The starting design is a 73-residue minibinder with three helices, set against an ASCH domain-containing protein from a termite gut metagenome (the target sequence may be just one domain). All structures and effects on binding here come from a predictive model, not from laboratory experiments.

Target sequence: MFMDAIGWNIKIKFKPNLLKQLFMIVVITLSKTFFTGHSRHCESTMFREKVLEGIKIHTCRQNYEYWKCKIKRLKEVGGVLSIRQWSGKPFYSKQEIITEVPADVVGIQMLSLWKNFEYAVVGCWKVITPVELALNDGLLLEDYQAWFAPVLKKNKEEVIHFALIHFTDFRY

Starting design: NDQKIIKQIKKDLKEISKFTNLDEAMQELMDLIQELDAQLAKTSSPKNKKKIKALKKKVDRKLRKIVKKKAAA

Co-folded model of the target and the binder:
Amino acid sequence: MFMDAIGWNIKIKFKPNLLKQLFMIVVITLSKTFFTGHSRHCESTMFREKVLEGIKIHTCRQNYEYWKCKIKRLKEVGGVLSIRQWSGKPFYSKQEIITEVPADVVGIQMLSLWKNFEYAVVGCWKVITPVELALNDGLLLEDYQAWFAPVLKKNKEEVIHFALIHFTDFRY
Amino acid sequence: NDQKIIKQIKKDLKEISKFTNLDEAMQELMDLIQELDAQLAKTSSPKNKKKIKALKKKVDRKLRKIVKKKAAA
Repeated sequence: MFMDAIGWNIKIKFKPNLLKQLFMIVVITLSKTFFTGHSRHCESTMFREKVLEGIKIHTCRQNYEYWKCKIKRLKEVGGVLSIRQWSGKPFYSKQEIITEVPADVVGIQMLSLWKNFEYAVVGCWKVITPVELALNDGLLLEDYQAWFAPVLKKNKEEVIHFALIHFTDFRY
Repeated sequence: NDQKIIKQIKKDLKEISKFTNLDEAMQELMDLIQELDAQLAKTSSPKNKKKIKALKKKVDRKLRKIVKKKAAA
């Protein structure tokens, strides 16, 4: 039935057909333009191009525990993270695939941001620079700050925890 | 295989229902619909197709509730 360190005694798991049948798809849709309320509202984010060029190597989402569990399942089952963009009006058009990232490449880290953007902390211990964080998310620092400032400002707590979802094997 | 993925998407739907940020909930529900469409395209079993379609309707109903909630706010 299964696999061990030698691998040769787990007959069923090593047939190519069986490996190809186990495939989970997790979808993440990226914004085509800066949202209403952003200083660059209606301008193109260029996220499609930045992902394809290896400039945008991660994205940031709320609900860390949700994403941690979802990425864990993706890695356990095997499959891809399908990075997509709306072909037209959000929610009213078909999604287009930008690229698909193999499950074994995908990662997740907790990101903690303070309201003043003075600190960015990964994994509850590693301080990183906000500039580095923003550039790896495909944004200039000021655009990254404008993106998350509304969420941070509305929050009662000084710190908000996010899911930092990696499209490459880079880790902080 | 199909049953495992369907069960996992049901869990995701339950967790998204707990989100306090309604814009993020809307986004994740729309992405979940795309995951269900992808699974529907891969599924050959009529029984599992019916389950996936039913789950997709459930997701659509939750999405409609959030749209109404945002309109009222």

The binder's first helix and the following loop lie along a target helix bearing Y66, K70 and R73. Its second helix runs beside the target strand that includes I25, V27 and T29, and reaches the target's W86 and F91. This design is the first baseline, and each candidate is built from and compared with the baseline of the moment.

## Candidate 1

The replacements are N to Y at position 1, D to P at 12, L to S at 32 and A to Q at 38. Predicted affinity is much lower, and the model cannot place the binder reliably. Binder D12 had formed salt bridges with target K70 and R73. Proline removes that charge and can strain a helix, but any of the four changes could contribute.

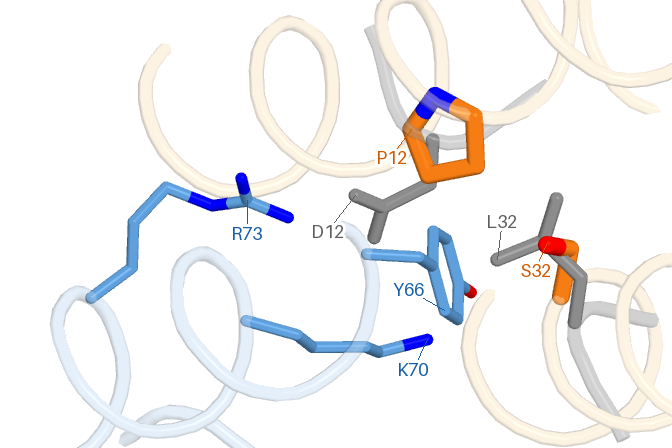
D12P and L32S laid onto the earlier pose near target Y66, K70 and R73, with old side chains gray, new ones orange and target residues blue. Throughout, dashed lines are the polar contacts of just the one model drawn; a bond that most other predictions lack is treated as absent in the text.

## Candidate 2

With E to G at position 35 and A to I at 38, the design is less likely to bind, by the model. Binder E35 had rested against target I25, V26 and V27, hydrogen bonding to the V27 backbone and pairing with K70. Glycine has no side chain to do this. Neither new residue holds a lasting contact, and the binder shifts.

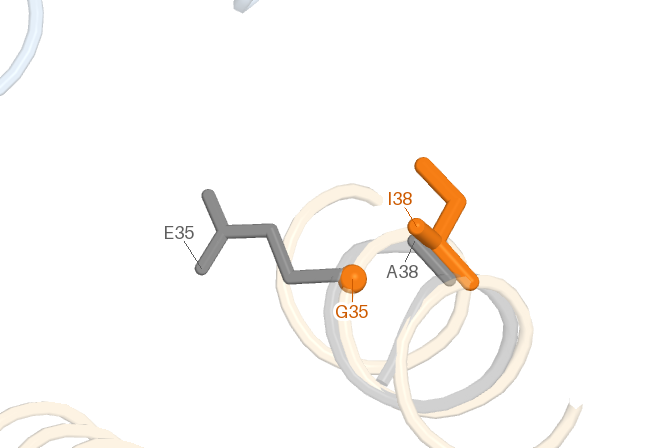
E35G and A38I, with the old binder laid onto the new pose and no target residue near enough to draw.

## Candidate 3

This candidate combines F to V at position 19, N to T at 21, M to Y at 26 and E to L at 35. Its predicted affinity is far lower, with no dependable placement. Valine offers less surface than the binder ring that lay against target N63 and Y66, and leucine cannot supply glutamate's polar bonds. Both are plausible causes.

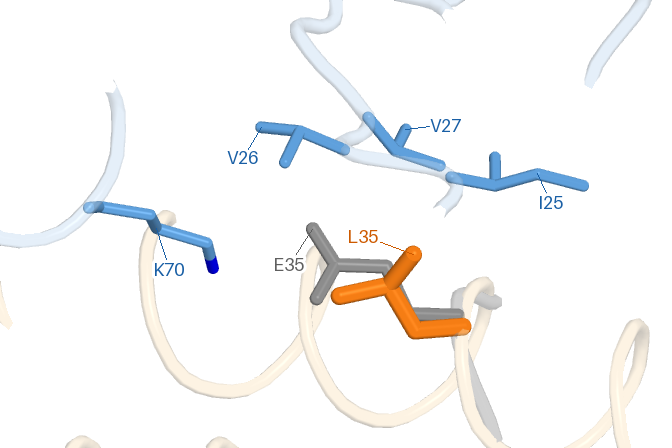
E35L laid onto the earlier pose, beside target I25, V26, V27 and K70.

## Candidate 4

Here D becomes Y at position 12, E becomes P at 24, M becomes Y at 26 and E becomes Y at 28. The model finds binding much less likely and the arrangement uncertain. Binder D12 had paired with target K70 and R73, E28 with R61, and E24 had hydrogen bonded to the Q62 backbone. Stripping these acids from a positively charged surface probably costs attraction.

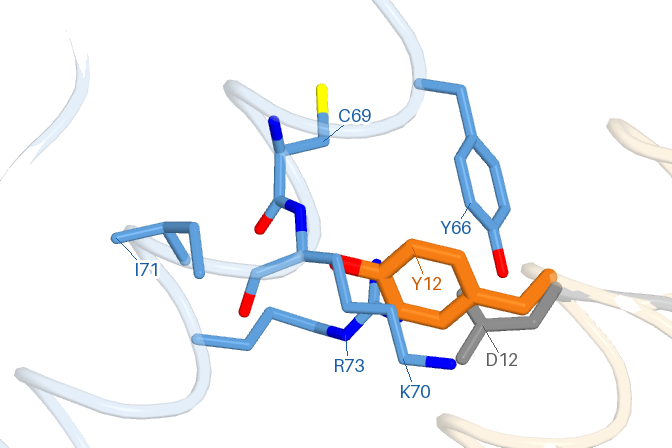
D12Y laid onto the earlier pose, among target Y66, C69, K70, I71 and R73.

## Candidate 5

Replacing Q with L at position 8 and E with F at 35 lowers predicted affinity. Binder L8 only grazes target R73, where glutamine had rested, while F35 keeps no regular contact and the binder moves. Although target I25 and V27 are hydrophobic, their site appears to need a partner that can also bond to backbone and lysine.

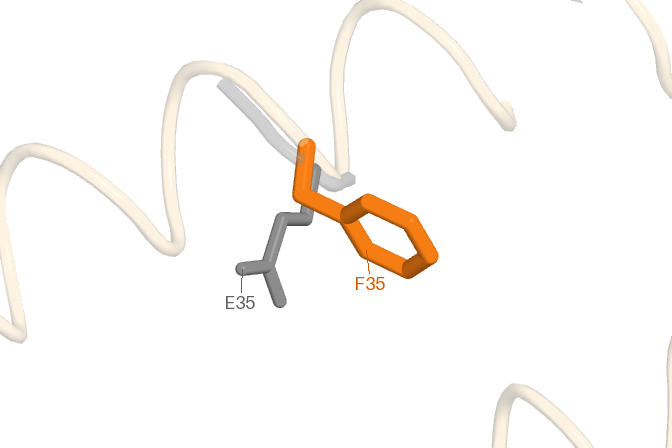
E35F, with the old binder laid onto the new pose and no target residue within drawing range.

## Candidate 6

The replacements F to V at position 19 and E to L at 24 make the design far less likely to bind, by the model. No trustworthy complex emerges. The binder gives up both the ring beside target Y66 and the side chain that hydrogen bonded to the Q62 backbone, which may loosen this end of the interface.

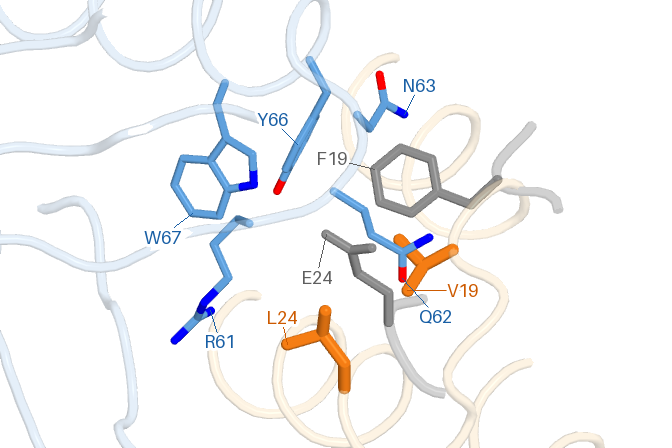
E24L and F19V near target R61, Q62, N63, Y66 and W67.

## Candidate 7

With F to W at position 19 and D to N at 31, predicted affinity is higher. Binder W19 keeps the contacts with target N63 and Y66, using a broader ring. Binder N31 still touches target V27 and hydrogen bonds to T29 and Q95, though the bond to the T29 backbone goes, so a charge seems unnecessary here.

Nearby, binder E28 takes over the salt bridge to target K70 from D12 and gains a hydrogen bond to Y66. Either replacement could drive the gain, and both enter the new baseline.

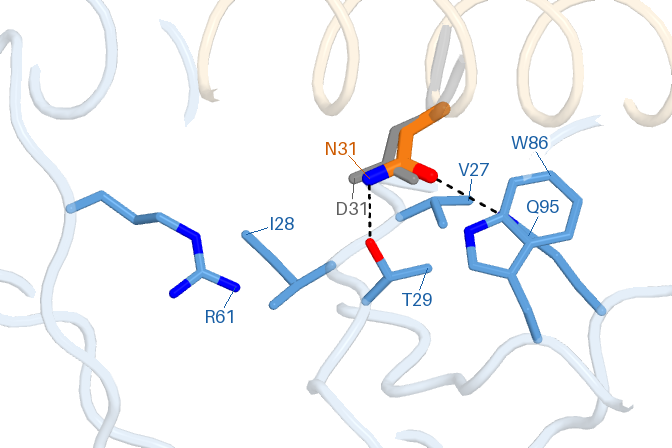
D31N among target V27, I28, T29, R61, W86 and Q95.

## Candidate 8

Changing Q to H at position 8 and L to A at 32 gives a much lower predicted affinity and no reliable pose. Binder Q8 had leaned on target R73, and L32 merely brushed Y66 and K70. Such modest contacts do not explain the drop. Leucine may instead help support the binder's own fold.

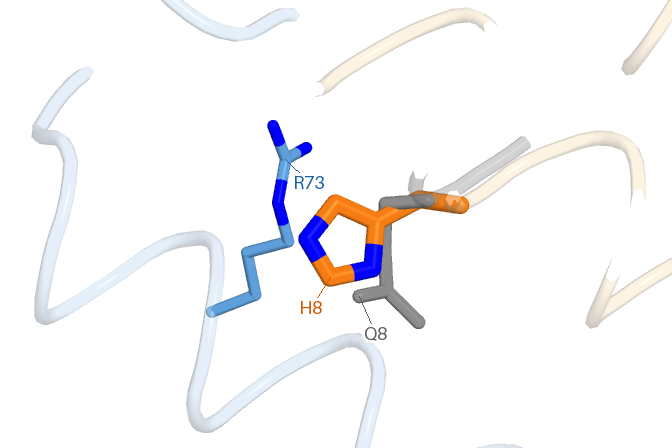
Q8H beside target R73.

## Candidate 9

The replacements are W to Y at position 19, M to A at 30, N to Y at 31 and Q to R at 39. By the model, this candidate is much less likely to bind, and its position is unresolved. Tyrosine may be too bulky where binder N31 bonded to target T29 and Q95. The binder's side chains facing target Y66, W86 and F91 also shrink, so the cause is unclear.

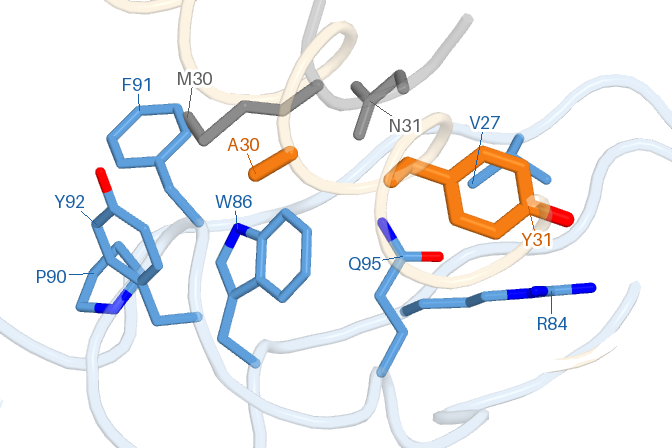
N31Y and M30A near target V27, R84, W86, P90, F91, Y92 and Q95.

## Candidate 10

For N to T at position 21 with L to F at 32, predicted affinity is far lower, and the model settles on no pose. Binder N21 had only skimmed target Q62 and V151, and L32 was similarly peripheral. The contacts offer little explanation, though a disturbed loop or helix arrangement is possible.

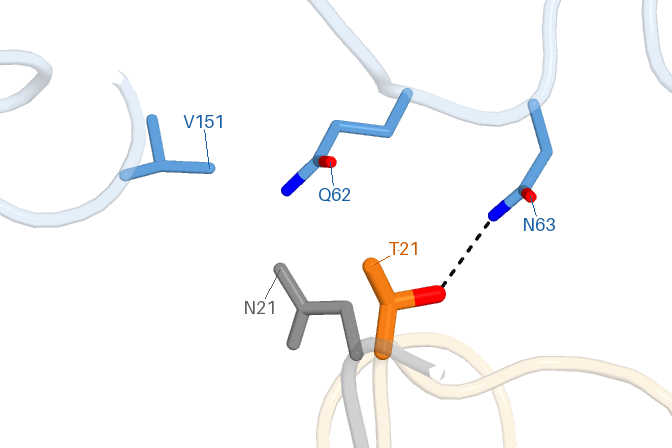
N21T near target Q62, N63 and V151.

## Candidate 11

Replacing Q with W at position 8 and Q with E at 34 makes binding much more likely, by the model. Binder W8 keeps the contact with target R73 and extends to V77. A broad indole ring suits both arginine's flat charged group and valine's hydrophobic surface. Binder E34 stays against target Q95 and adds a salt bridge to R84, bringing charge with almost no change in shape. The baseline takes both replacements.

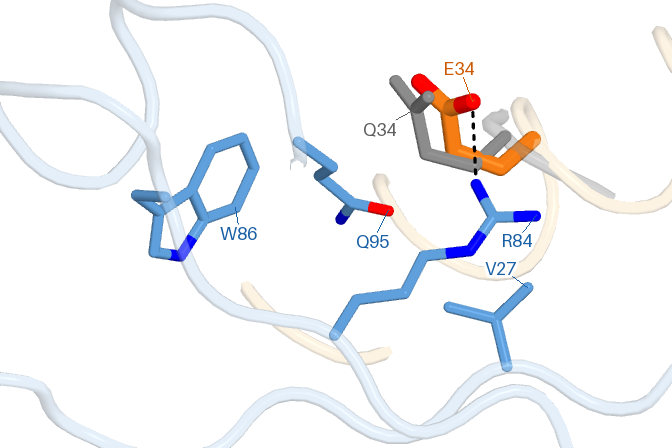
Q34E beside target V27, R84, W86 and Q95.

## Candidate 12

This candidate has L to Q at position 32 and E to D at 35, and its predicted affinity is lower. Binder Q32 makes no lasting contact. D35 keeps the charge but only grazes target I25, losing the V27 backbone bond and the K70 salt bridge. Binder N31 also loses its bonds to target T29 and Q95. Aspartate is one carbon shorter than glutamate, which suggests that reach matters alongside charge.

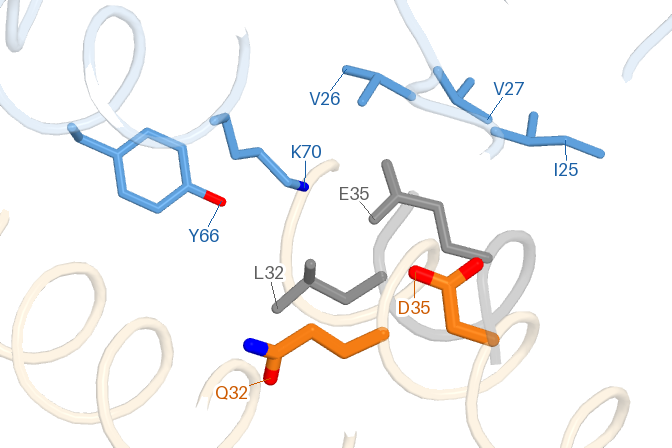
E35D and L32Q near target I25, V26, V27, Y66 and K70.

## Candidate 13

With D to P at position 12 and M to K at 30, the model rates binding as less likely. Binder P12 still touches target Y66 but loses the salt bridge to R73. Binder K30 stays against target W86 and F91 and adds a hydrogen bond to the F91 backbone, while K42 loses its bond to the target's F23 backbone. The new bond apparently fails to offset the losses.

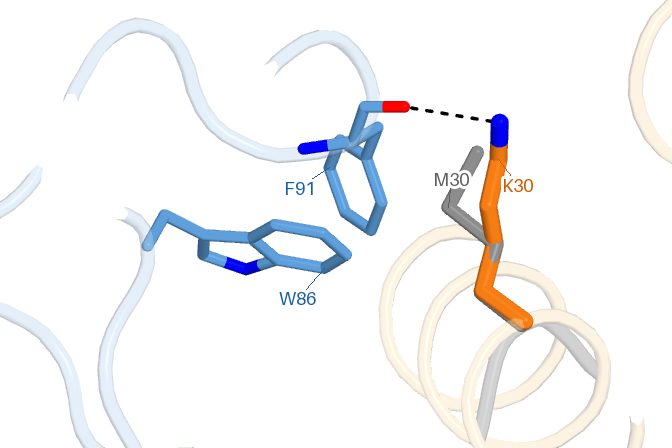
M30K beside target W86 and F91.

## Candidate 14

The replacements K to E at position 4 and W to Q at 8 lower predicted affinity. Binder K4 had paired with target E76, and glutamate gives up that salt bridge. Binder Q8 hydrogen bonds to target R73 but no longer reaches V77. The result fits a preference for tryptophan here, although the charge reversal could also account for it.

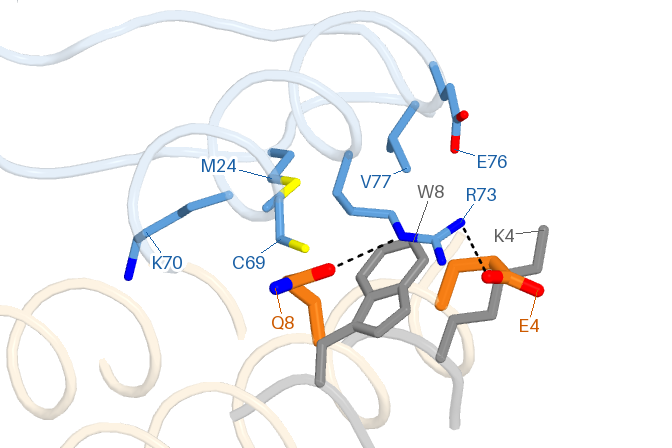
W8Q and K4E near target M24, C69, K70, R73, E76 and V77.

## Candidate 15

Here I becomes F at position 5, M becomes A at 30, K becomes Q at 42 and V becomes M at 67. Predicted affinity is higher. Binder M67, on the third helix, reaches target F91 and Y92, where valine had no regular contact. Its long, flexible side chain suits these rings and may explain the gain, though it is not tested alone.

Binder A30 still touches target W86 and F91, Q42 preserves the bond to the F23 backbone, and N21 gains a hydrogen bond to Q62. Binder F5, like the isoleucine before it, makes no consistent target contact. All four replacements are kept.

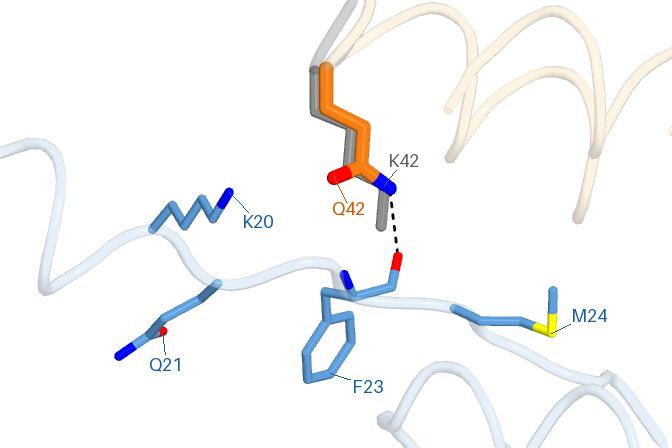
K42Q near target K20, Q21, F23 and M24.

## What the predictions favor

Candidate 15 is the best design overall, carrying the replacements from candidates 7, 11 and 15. Its interface is modelled with confidence, and it is far more likely to bind than the start, by the model.

Final design: NDQKFIKWIKKDLKEISKWTNLDEAMQELANLIEELDAQLAQTSSPKNKKKIKALKKKVDRKLRKIMKKKAAA

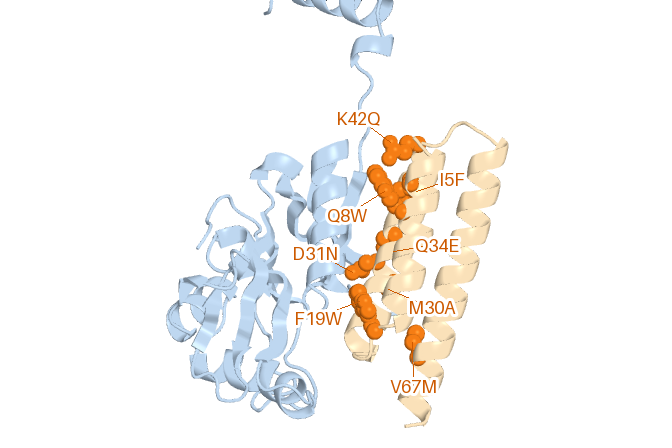
The whole final complex, with the target pale blue, the binder pale orange and side chains that differ from the start as orange spheres.

Because replacements always came in groups, each preference is an inference. The predictions favor large aromatics at binder positions 8 and 19, facing target R73 and V77 and target N63 and Y66, respectively. They favor acids at binder positions 12, 28, 34 and 35 to meet target R73, K70 and R84, with a lysine at 4 opposite target E76. Position 35 appears to need glutamate's full length and its bond to the target's V27 backbone.

Compact polar groups suit binder position 31, beside target T29 and Q95, and glutamate at 24 bonds to the target's Q62 backbone. Around target W86, F91 and Y92, the model favors nonpolar surface, with alanine sufficient at binder position 30 and methionine reaching in from 67.

The predictions argue against prolines in the binder's helices, a small side chain at 19, and trading interface acids for hydrophobic residues. They also favor leaving binder L32 alone, since every candidate that replaces it fares worse despite its slight contact with the target.